# Substitutions in a nanobody against a large polyvalent protein-associated domain

The target was Large polyvalent protein-associated domain-containing protein, possibly a single domain of it.

Target sequence: MSKEANEVVLCVSNAYQKKFYLNENFNGLPQSIRDELKIMCVIYTEDIGGVLELVYDEAGNLELRTSCKEGDFCYDEIGSVLKIKQLRNEKRELLEALEMYYKVLYLGEGLEALDEEEKDE

Starting nanobody, numbered sequentially along the chain: QVQLQESGGGLVQAGGSLRLSCAASGFSMIDDIMGWYRQAPGKEREFVAWINYAGDTNYADSVKGRFTISRDNAKNTVYLQMNSLKPEDTAVYYCARLSFRGPRLLAYWGQGTQVTVSS

Co-folded model of the target and the binder:
């Protein structure tokens, strides 16, 4: 697995090690969002196996990247694709929020969207 | 009722320092991202700095090394220490609370405090 120089890993769930890792640069996310992210990723790897990595690309779009270790002949590649499609649909709001967070706070985009909230709820 | 009240603005000579304060009421800052933005006459509001609950910070390039954002959760207050001030820093400075509502990151603005830097 290779990463582009300007990509930023958000988190990793690894079924082989039974570990979840959140990049420390994102410890500033609200606890409820961090918990929901961990639950989503861990459930995925418990169901499918392998490794799930969430990565911000150069444009700030959040990609869900899956892989397996060498020699894992039982890894279900078709099941992986179908489950990722399901996750993108079921967790759309969470994933969109994570993209907005990164784009606004780290890439400096979306200041105009922040100004929209003069119409307080 | 969410309320943000800025203070500490004023007139200062170039090279001087000011410390802005933003007192929050009606909510706890413990899980929020707090920020400072500024708007000079005839310009759009621009990002200055933010701080999250874990203490991570980010700054606009124009203020890096001169401004420091900090928070005091016991006082529910955010500070912006502004050093080596320049006339270009003249603006109304707004405190903002940044929070998620579904997929949107929303800003709740304070009333602003004027900072004027004379040459």
């Amino acid at each position: 697995m290779s990463k582009e120089a300007n990509e930023v890993v958000l988190c990793v769930s690894n079924a082989y090690q039974k570990k979840f890792y959140l990049n420390e640069n994102f410890n500033g996310l609200p606890q409820s969002i961090r918990d929901e992210l961990k639950i989503m990723c861990v459930i995925y790897t418990e169901d499918i196996g392998g490794v799930l990595e969430l990565v911000y690309d150069e444009a700030g779009n959040l990609e869900l990247r899956t892989s397996c270790k060498e020699g894992d002949f039982c890894y279900d590649e078709i099941g992986s694709v179908l489950k990722i499609k399901q996750l993108r649909n079921e967790k759309r709001e969470l994933l969109e929020a994570l993209e907005m967070y990164y784009k606004v706070l780290y890439l400096g985009e979306g200041l105009e969207a922040l100004d929209e909230e003069e119409k307080d709820e | 009722q969410v309320q943000l009240q800025e203070s500490g603005g004023g007139l200062v000579q170039a090279g001087g320092s000011l410390r802005l304060s933003c007192a929050a009421s009606g909510f706890s800052m413990i899980d929020d991202i707090m920020g400072w933005y500024r708007q000079a006459p005839g310009k759009e509001r621009e990002f200055v700095a933010w701080i999250n609950y874990a203490g991570d910070t980010n700054y606009a390039d124009s203020v890096k090394g001169r401004f420091t954002i900090s928070r005091d959760n016991a006082k529910n207050t955010v500070y912006l220490q502004m050093n080596s001030l320049k006339p270009e820093d003249t603006a109304v400075y707004y405190c903002a609370r940044l929070s998620f509502r579904g997929p949107r990151l929303l800003a709740y603005w304070g009333q602003g405090t004027q900072v004027t830097v004379s040459s």

All binding outcomes here were computed from predicted structures, and neither was measured.

Mutant 1. Arg101Asn, in CDR3, was predicted to be harmless, and the starting design remained the baseline. The arginine's salt bridge to target Glu121 disappeared and asparagine found no lasting partner, although a new contact between binder Leu98 and target Leu111 may have compensated.

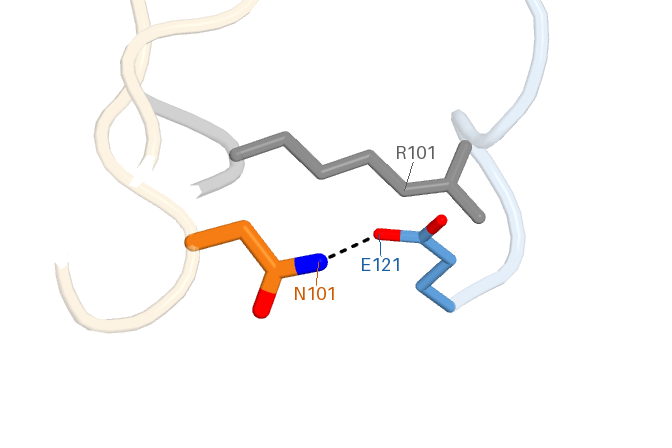
Arg101Asn is shown near target Glu121, with the old side chain gray, the new one orange and the target blue. Only one of the repeated predictions is pictured each time, with dashes for its possible hydrogen bonds; the text follows the consensus of the predictions, so the two can differ.

Mutant 2. Leu105Asp, in CDR3, underperformed the baseline in silico. Leucine had rested against target Met100, Tyr101 and Leu114, whereas the mutant could not be placed reliably. Burying a charge among these hydrophobic side chains was probably costly.

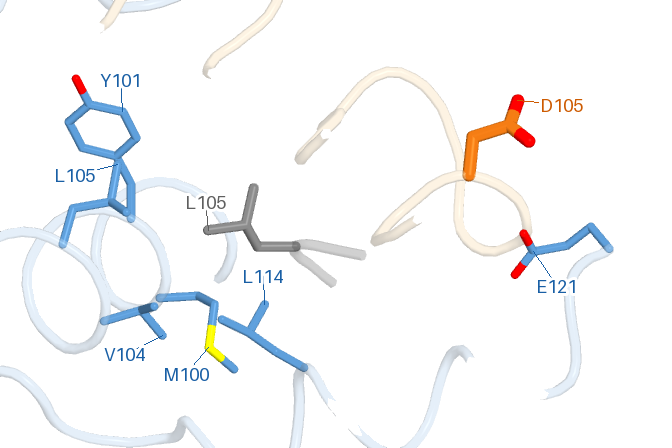
Leu105Asp is laid onto the earlier pose, near target Met100, Tyr101 and Leu114.

Mutant 3. Arg104Gln, in CDR3, was expected to hurt. The mutant's binding mode was uncertain, but the arginine had no stable target partner in this baseline, so the contacts did not explain the loss.

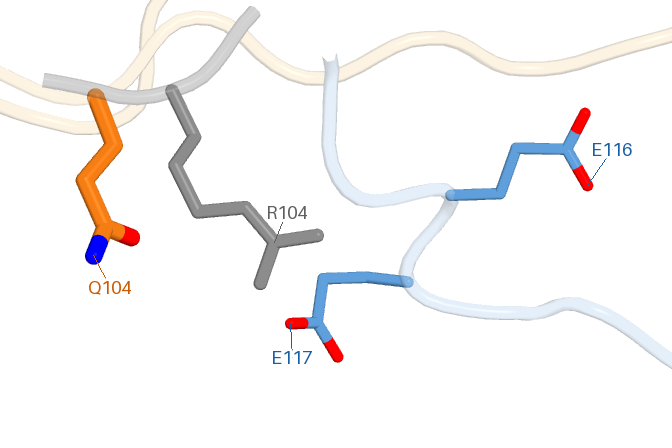
Arg104Gln is shown with target Glu116 and Glu117.

Mutant 4. Pro103Asp, in CDR3, gave a predicted gain and became the baseline. Proline had touched target Glu93; aspartate kept that helix contact and added Leu94, despite lying near the like charge of target Glu36. A better fit or a freer loop backbone may have outweighed the repulsion.

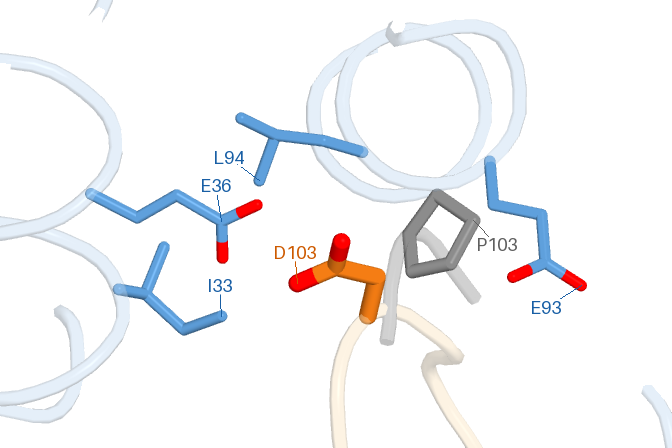
Pro103Asp is shown with target Glu36, Glu93 and Leu94, the old binder laid onto the new pose.

Mutant 5. Tyr53Ala, in CDR2, outperformed the baseline in silico and was carried forward. Tyrosine had hydrogen-bonded to the backbone of target Asn27 and touched Gly28. Alanine made no persistent contact, but binder Leu98 now met target Leu111. Removing the ring perhaps let the nanobody settle better elsewhere.

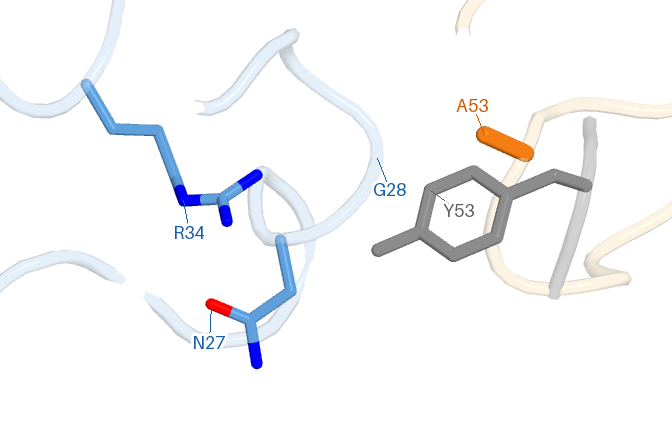
Tyr53Ala is shown with target Asn27, Gly28 and Arg34.

Mutant 6. Asp103Ser made no clear difference in silico and was not kept. Serine stayed against target Glu93, left Glu36 and Leu94, and hydrogen-bonded to Glu96. The nanobody shifted, gaining CDR2 contacts with target Asn27, Gly28 and Tyr101 but losing CDR3 contacts, including a salt bridge that binder Arg104 had by then formed with target Asp115. These changes may have cancelled out.

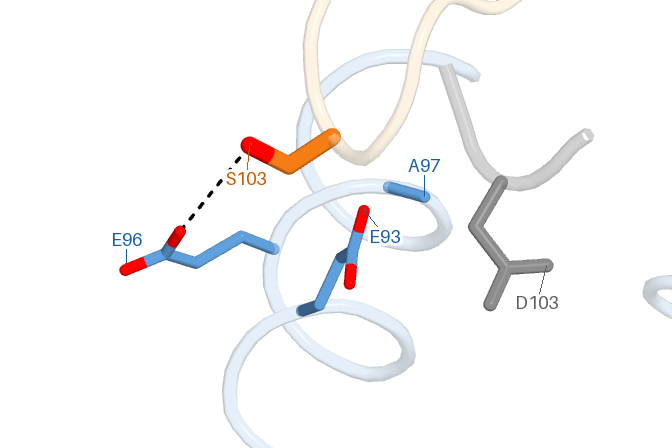
Asp103Ser is shown with target Glu93, Glu96 and Ala97, the old binder laid onto the new pose.

Mutant 7. Leu105Phe was predicted to be helpful and joined the baseline. Phenylalanine retained target Met100, Tyr101 and Leu114 and also reached target Ala97 and Leu105. Elsewhere, binder Leu106 gained target Glu116, while binder Ile33 and Leu98 lost contacts. The larger ring probably filled this mostly helical, hydrophobic patch more completely.

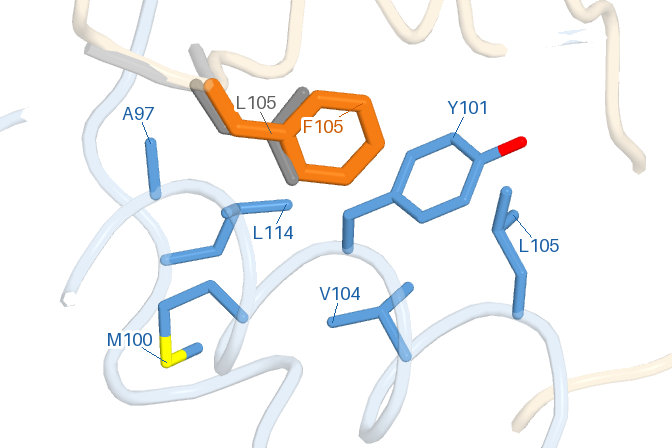
Leu105Phe is shown with target Ala97, Met100, Tyr101, Leu105 and Leu114.

Mutant 8. Leu106Tyr, in CDR3, brought a large predicted loss. Leucine had lain along the target loop at Asp115, Glu116 and Glu117. Tyrosine held none of these and the nanobody moved, suggesting that the ring could not be accommodated in leucine's place.

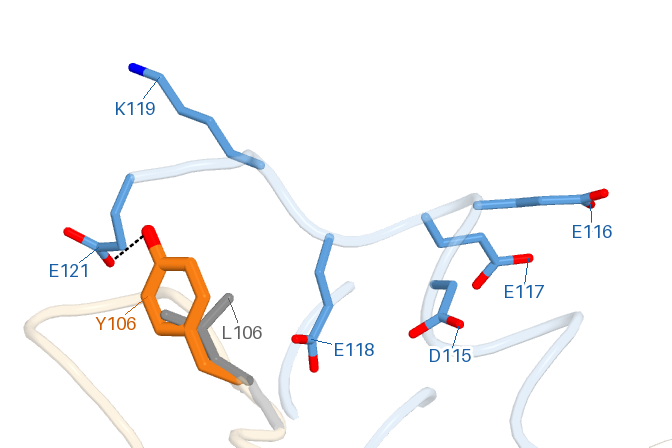
Leu106Tyr is shown with target Asp115 through Lys119 and Glu121.

Mutant 9. Asp103Ser, retried on the baseline containing Phe105, underperformed in silico. Serine preserved the contacts with target Glu93 and Leu94, but binder Phe105 lost target Leu105 and binder Leu106 lost target Glu116. A substitution that was neutral in one background thus carried a predicted cost in another, possibly through its neighbours.

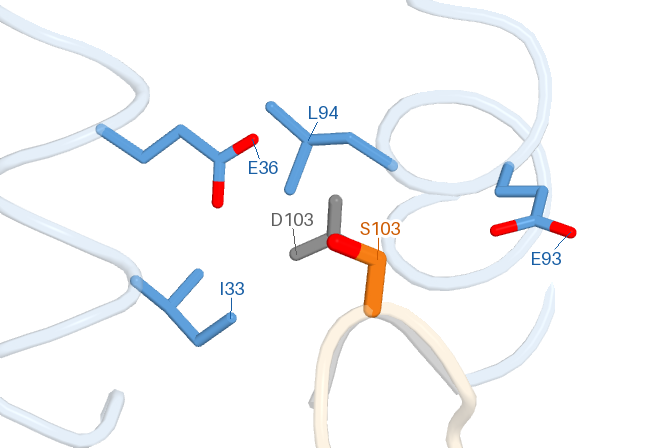
Asp103Ser is shown with target Ile33, Glu36, Glu93 and Leu94.

Mutant 10. Leu106Asn was predicted to be harmful. Although close to leucine in size, asparagine did not maintain its contacts with target Asp115, Glu116 and Glu117. Even acidic residues offer nonpolar carbon atoms, which leucine probably covered better than a polar amide could.

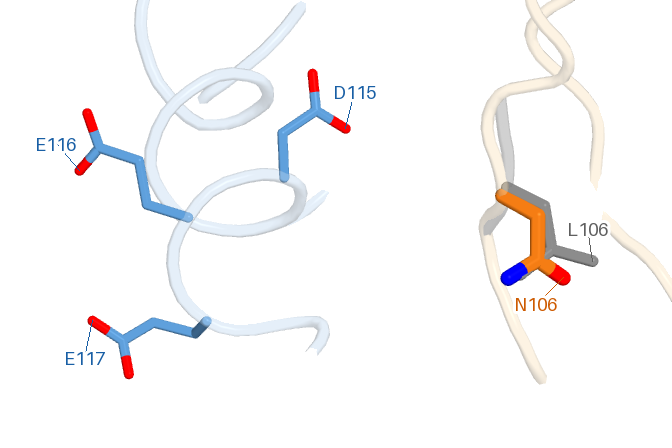
Leu106Asn is shown with target Asp115, Glu116 and Glu117.

Mutant 11. Ile33Ala, in CDR1, was predicted to be harmless and left the baseline unchanged. Alanine only grazed target Leu105, on which isoleucine had rested. Binder Leu106 also lost target Glu116, but a new hydrogen bond from the backbone of binder Trp109 to target Lys119 may have offset these changes.

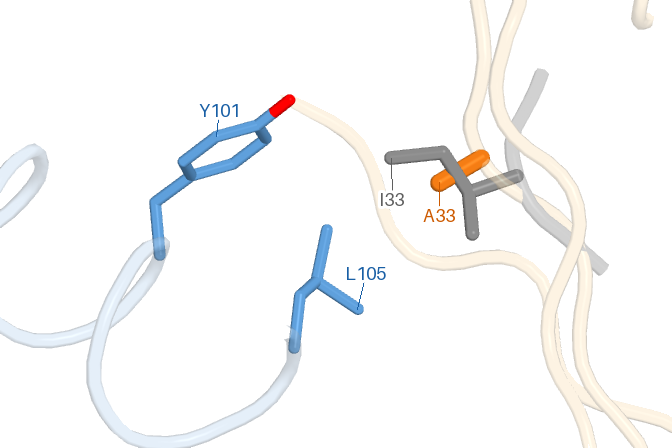
Ile33Ala is shown with target Tyr101 and Leu105.

Mutant 12. Arg104Thr was expected to hurt severely. It removed the salt bridge to target Asp115, and no dependable binding mode emerged. The lost charge may have mattered, but glutamine had underperformed before that bridge existed, so arginine perhaps also supported the loop's shape.

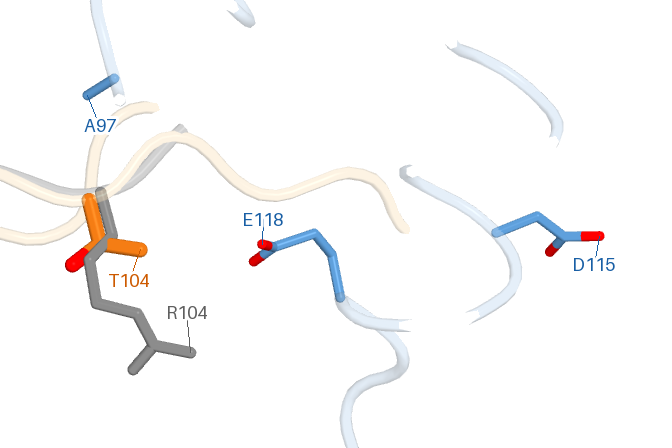
Arg104Thr is shown with target Ala97, Asp115 and Glu118.

Mutant 13. Phe100Met, in CDR3, underperformed by a wide margin in silico. Phenylalanine had contacted target Leu29, Pro30, Ile33, Ala97 and Tyr101. Methionine exchanged target Leu29 for Leu98, while other binder residues both gained and lost partners. With so much contact preserved, the rigid, flat shape of the ring was plausibly what mattered.

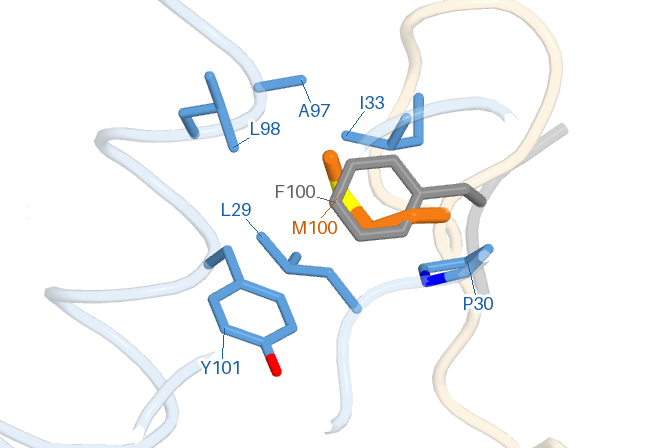
Phe100Met is shown with target Leu29, Pro30, Ile33, Ala97, Leu98 and Tyr101.

Mutant 14. Arg101Tyr produced a predicted loss. In this baseline arginine formed a salt bridge with target Glu117, whereas tyrosine merely brushed Glu117 and Glu121. Asparagine had been tolerated when the partner was Glu121, so the charge may have mattered more here, or the ring may have fitted poorly.

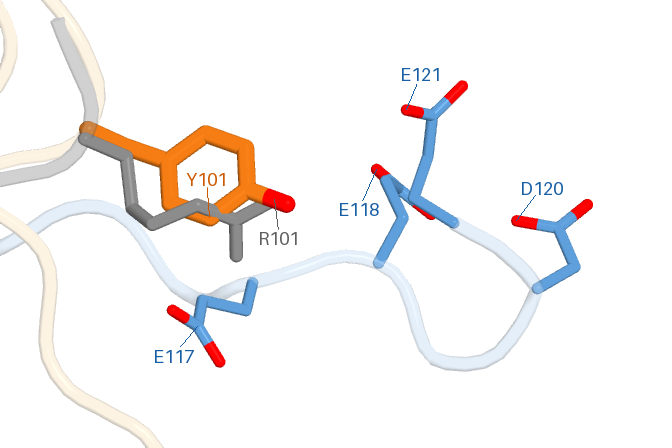
Arg101Tyr is shown with target Glu117, Glu118, Asp120 and Glu121.

Mutant 15. Phe100Leu was predicted to be very harmful. Leucine kept target Ile33 and Tyr101 but lost Leu29, Pro30 and Ala97, and a new contact between binder Phe105 and target Val104 did not make up the difference. As with methionine, hydrophobicity alone seemed unable to replace the ring.

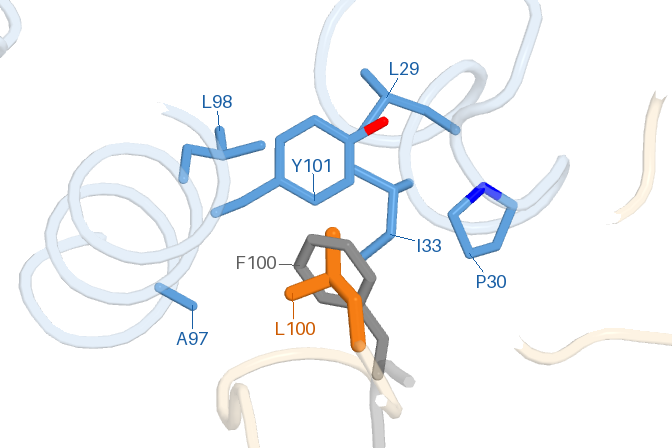
Phe100Leu is shown with target Leu29, Pro30, Ile33, Ala97 and Tyr101.

Mutant 16. Asn58Tyr, in CDR2, was expected to hurt. Asparagine had hydrogen-bonded to the backbone of target Leu105, while tyrosine only skimmed that residue and Tyr106. The short amide probably had a reach and angle that tyrosine could not reproduce.

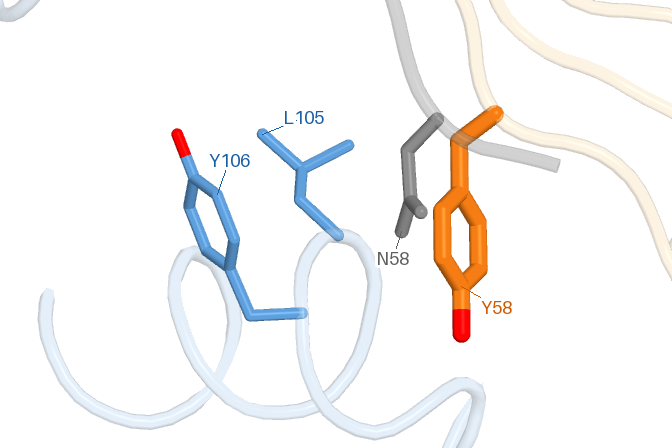
Asn58Tyr is shown with target Leu105 and Tyr106.

Mutant 17. Asp103Asn was neutral in silico, so aspartate stayed. Asparagine remained against target Glu93 and Leu94 and replaced the repulsion with target Glu36 by a hydrogen bond. Since this brought no predicted gain, size and shape seemed more important here than charge.

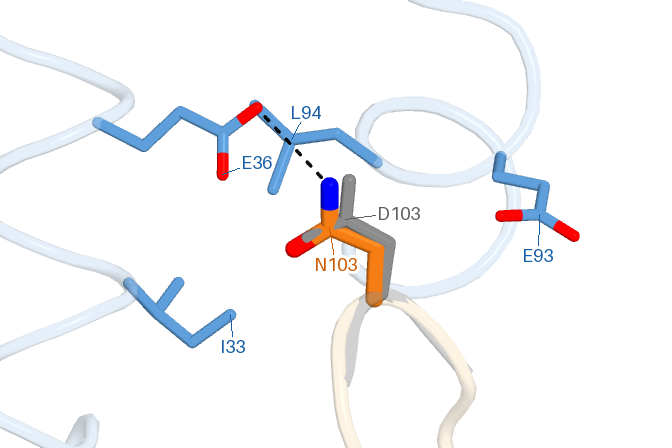
Asp103Asn is shown with target Ile33, Glu36, Glu93 and Leu94.

Mutant 18. Ile33Leu underperformed the baseline in silico. Both isomers lay against target Leu105. Binder Leu106 lost target Glu116, but that had also happened with the harmless Ile33Ala, so the contacts left this result unexplained.

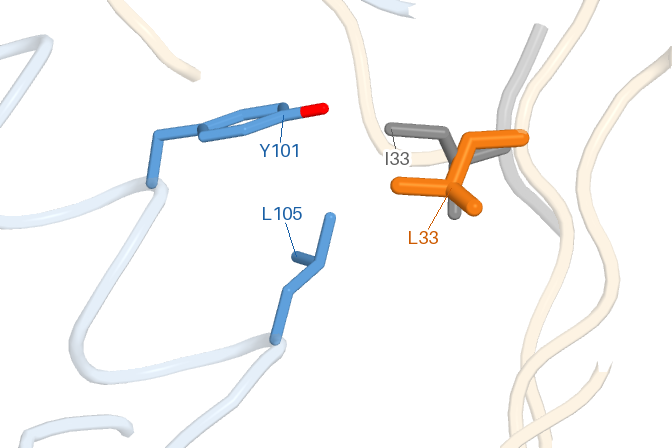
Ile33Leu is shown with target Tyr101 and Leu105.

The best design was mutant 7, carrying Tyr53Ala/Pro103Asp/Leu105Phe. It far outperformed the starting nanobody in silico, and its interface was predicted with confidence.

Final sequence: QVQLQESGGGLVQAGGSLRLSCAASGFSMIDDIMGWYRQAPGKEREFVAWINAAGDTNYADSVKGRFTISRDNAKNTVYLQMNSLKPEDTAVYYCARLSFRGDRFLAYWGQGTQVTVSS

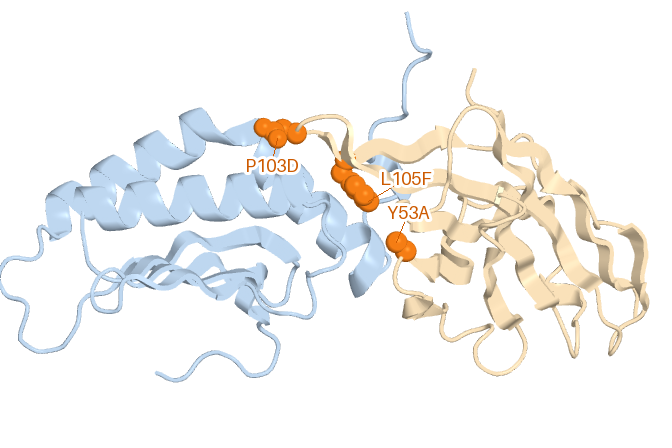
The final complex is shown with the target pale blue, the binder pale orange and the Tyr53Ala/Pro103Asp/Leu105Phe side chains as orange spheres.

The predictions favored an interface carried mainly by CDR3, with two aromatic rings on the target's hydrophobic surface. Binder Phe100 spanned target Leu29, Pro30, Ile33, Ala97 and Tyr101, while binder Phe105 covered the patch around target Met100, Tyr101 and Leu114. Along the target's acidic loop, from Asp115 to Glu117, they favored arginines at binder positions 101 and 104 for salt bridges, and leucine at 106 for close contact.

Elsewhere on the binder, the predictions favored aspartate or asparagine at 103, alanine over tyrosine at 53, and a hydrogen-bonding asparagine at 58, while position 33 accepted isoleucine or alanine better than leucine. They disfavored aspartate at 105 and asparagine at 106, and weighed most heavily against replacing the ring at 100 with methionine or leucine, or placing threonine at 104 or tyrosine at 106.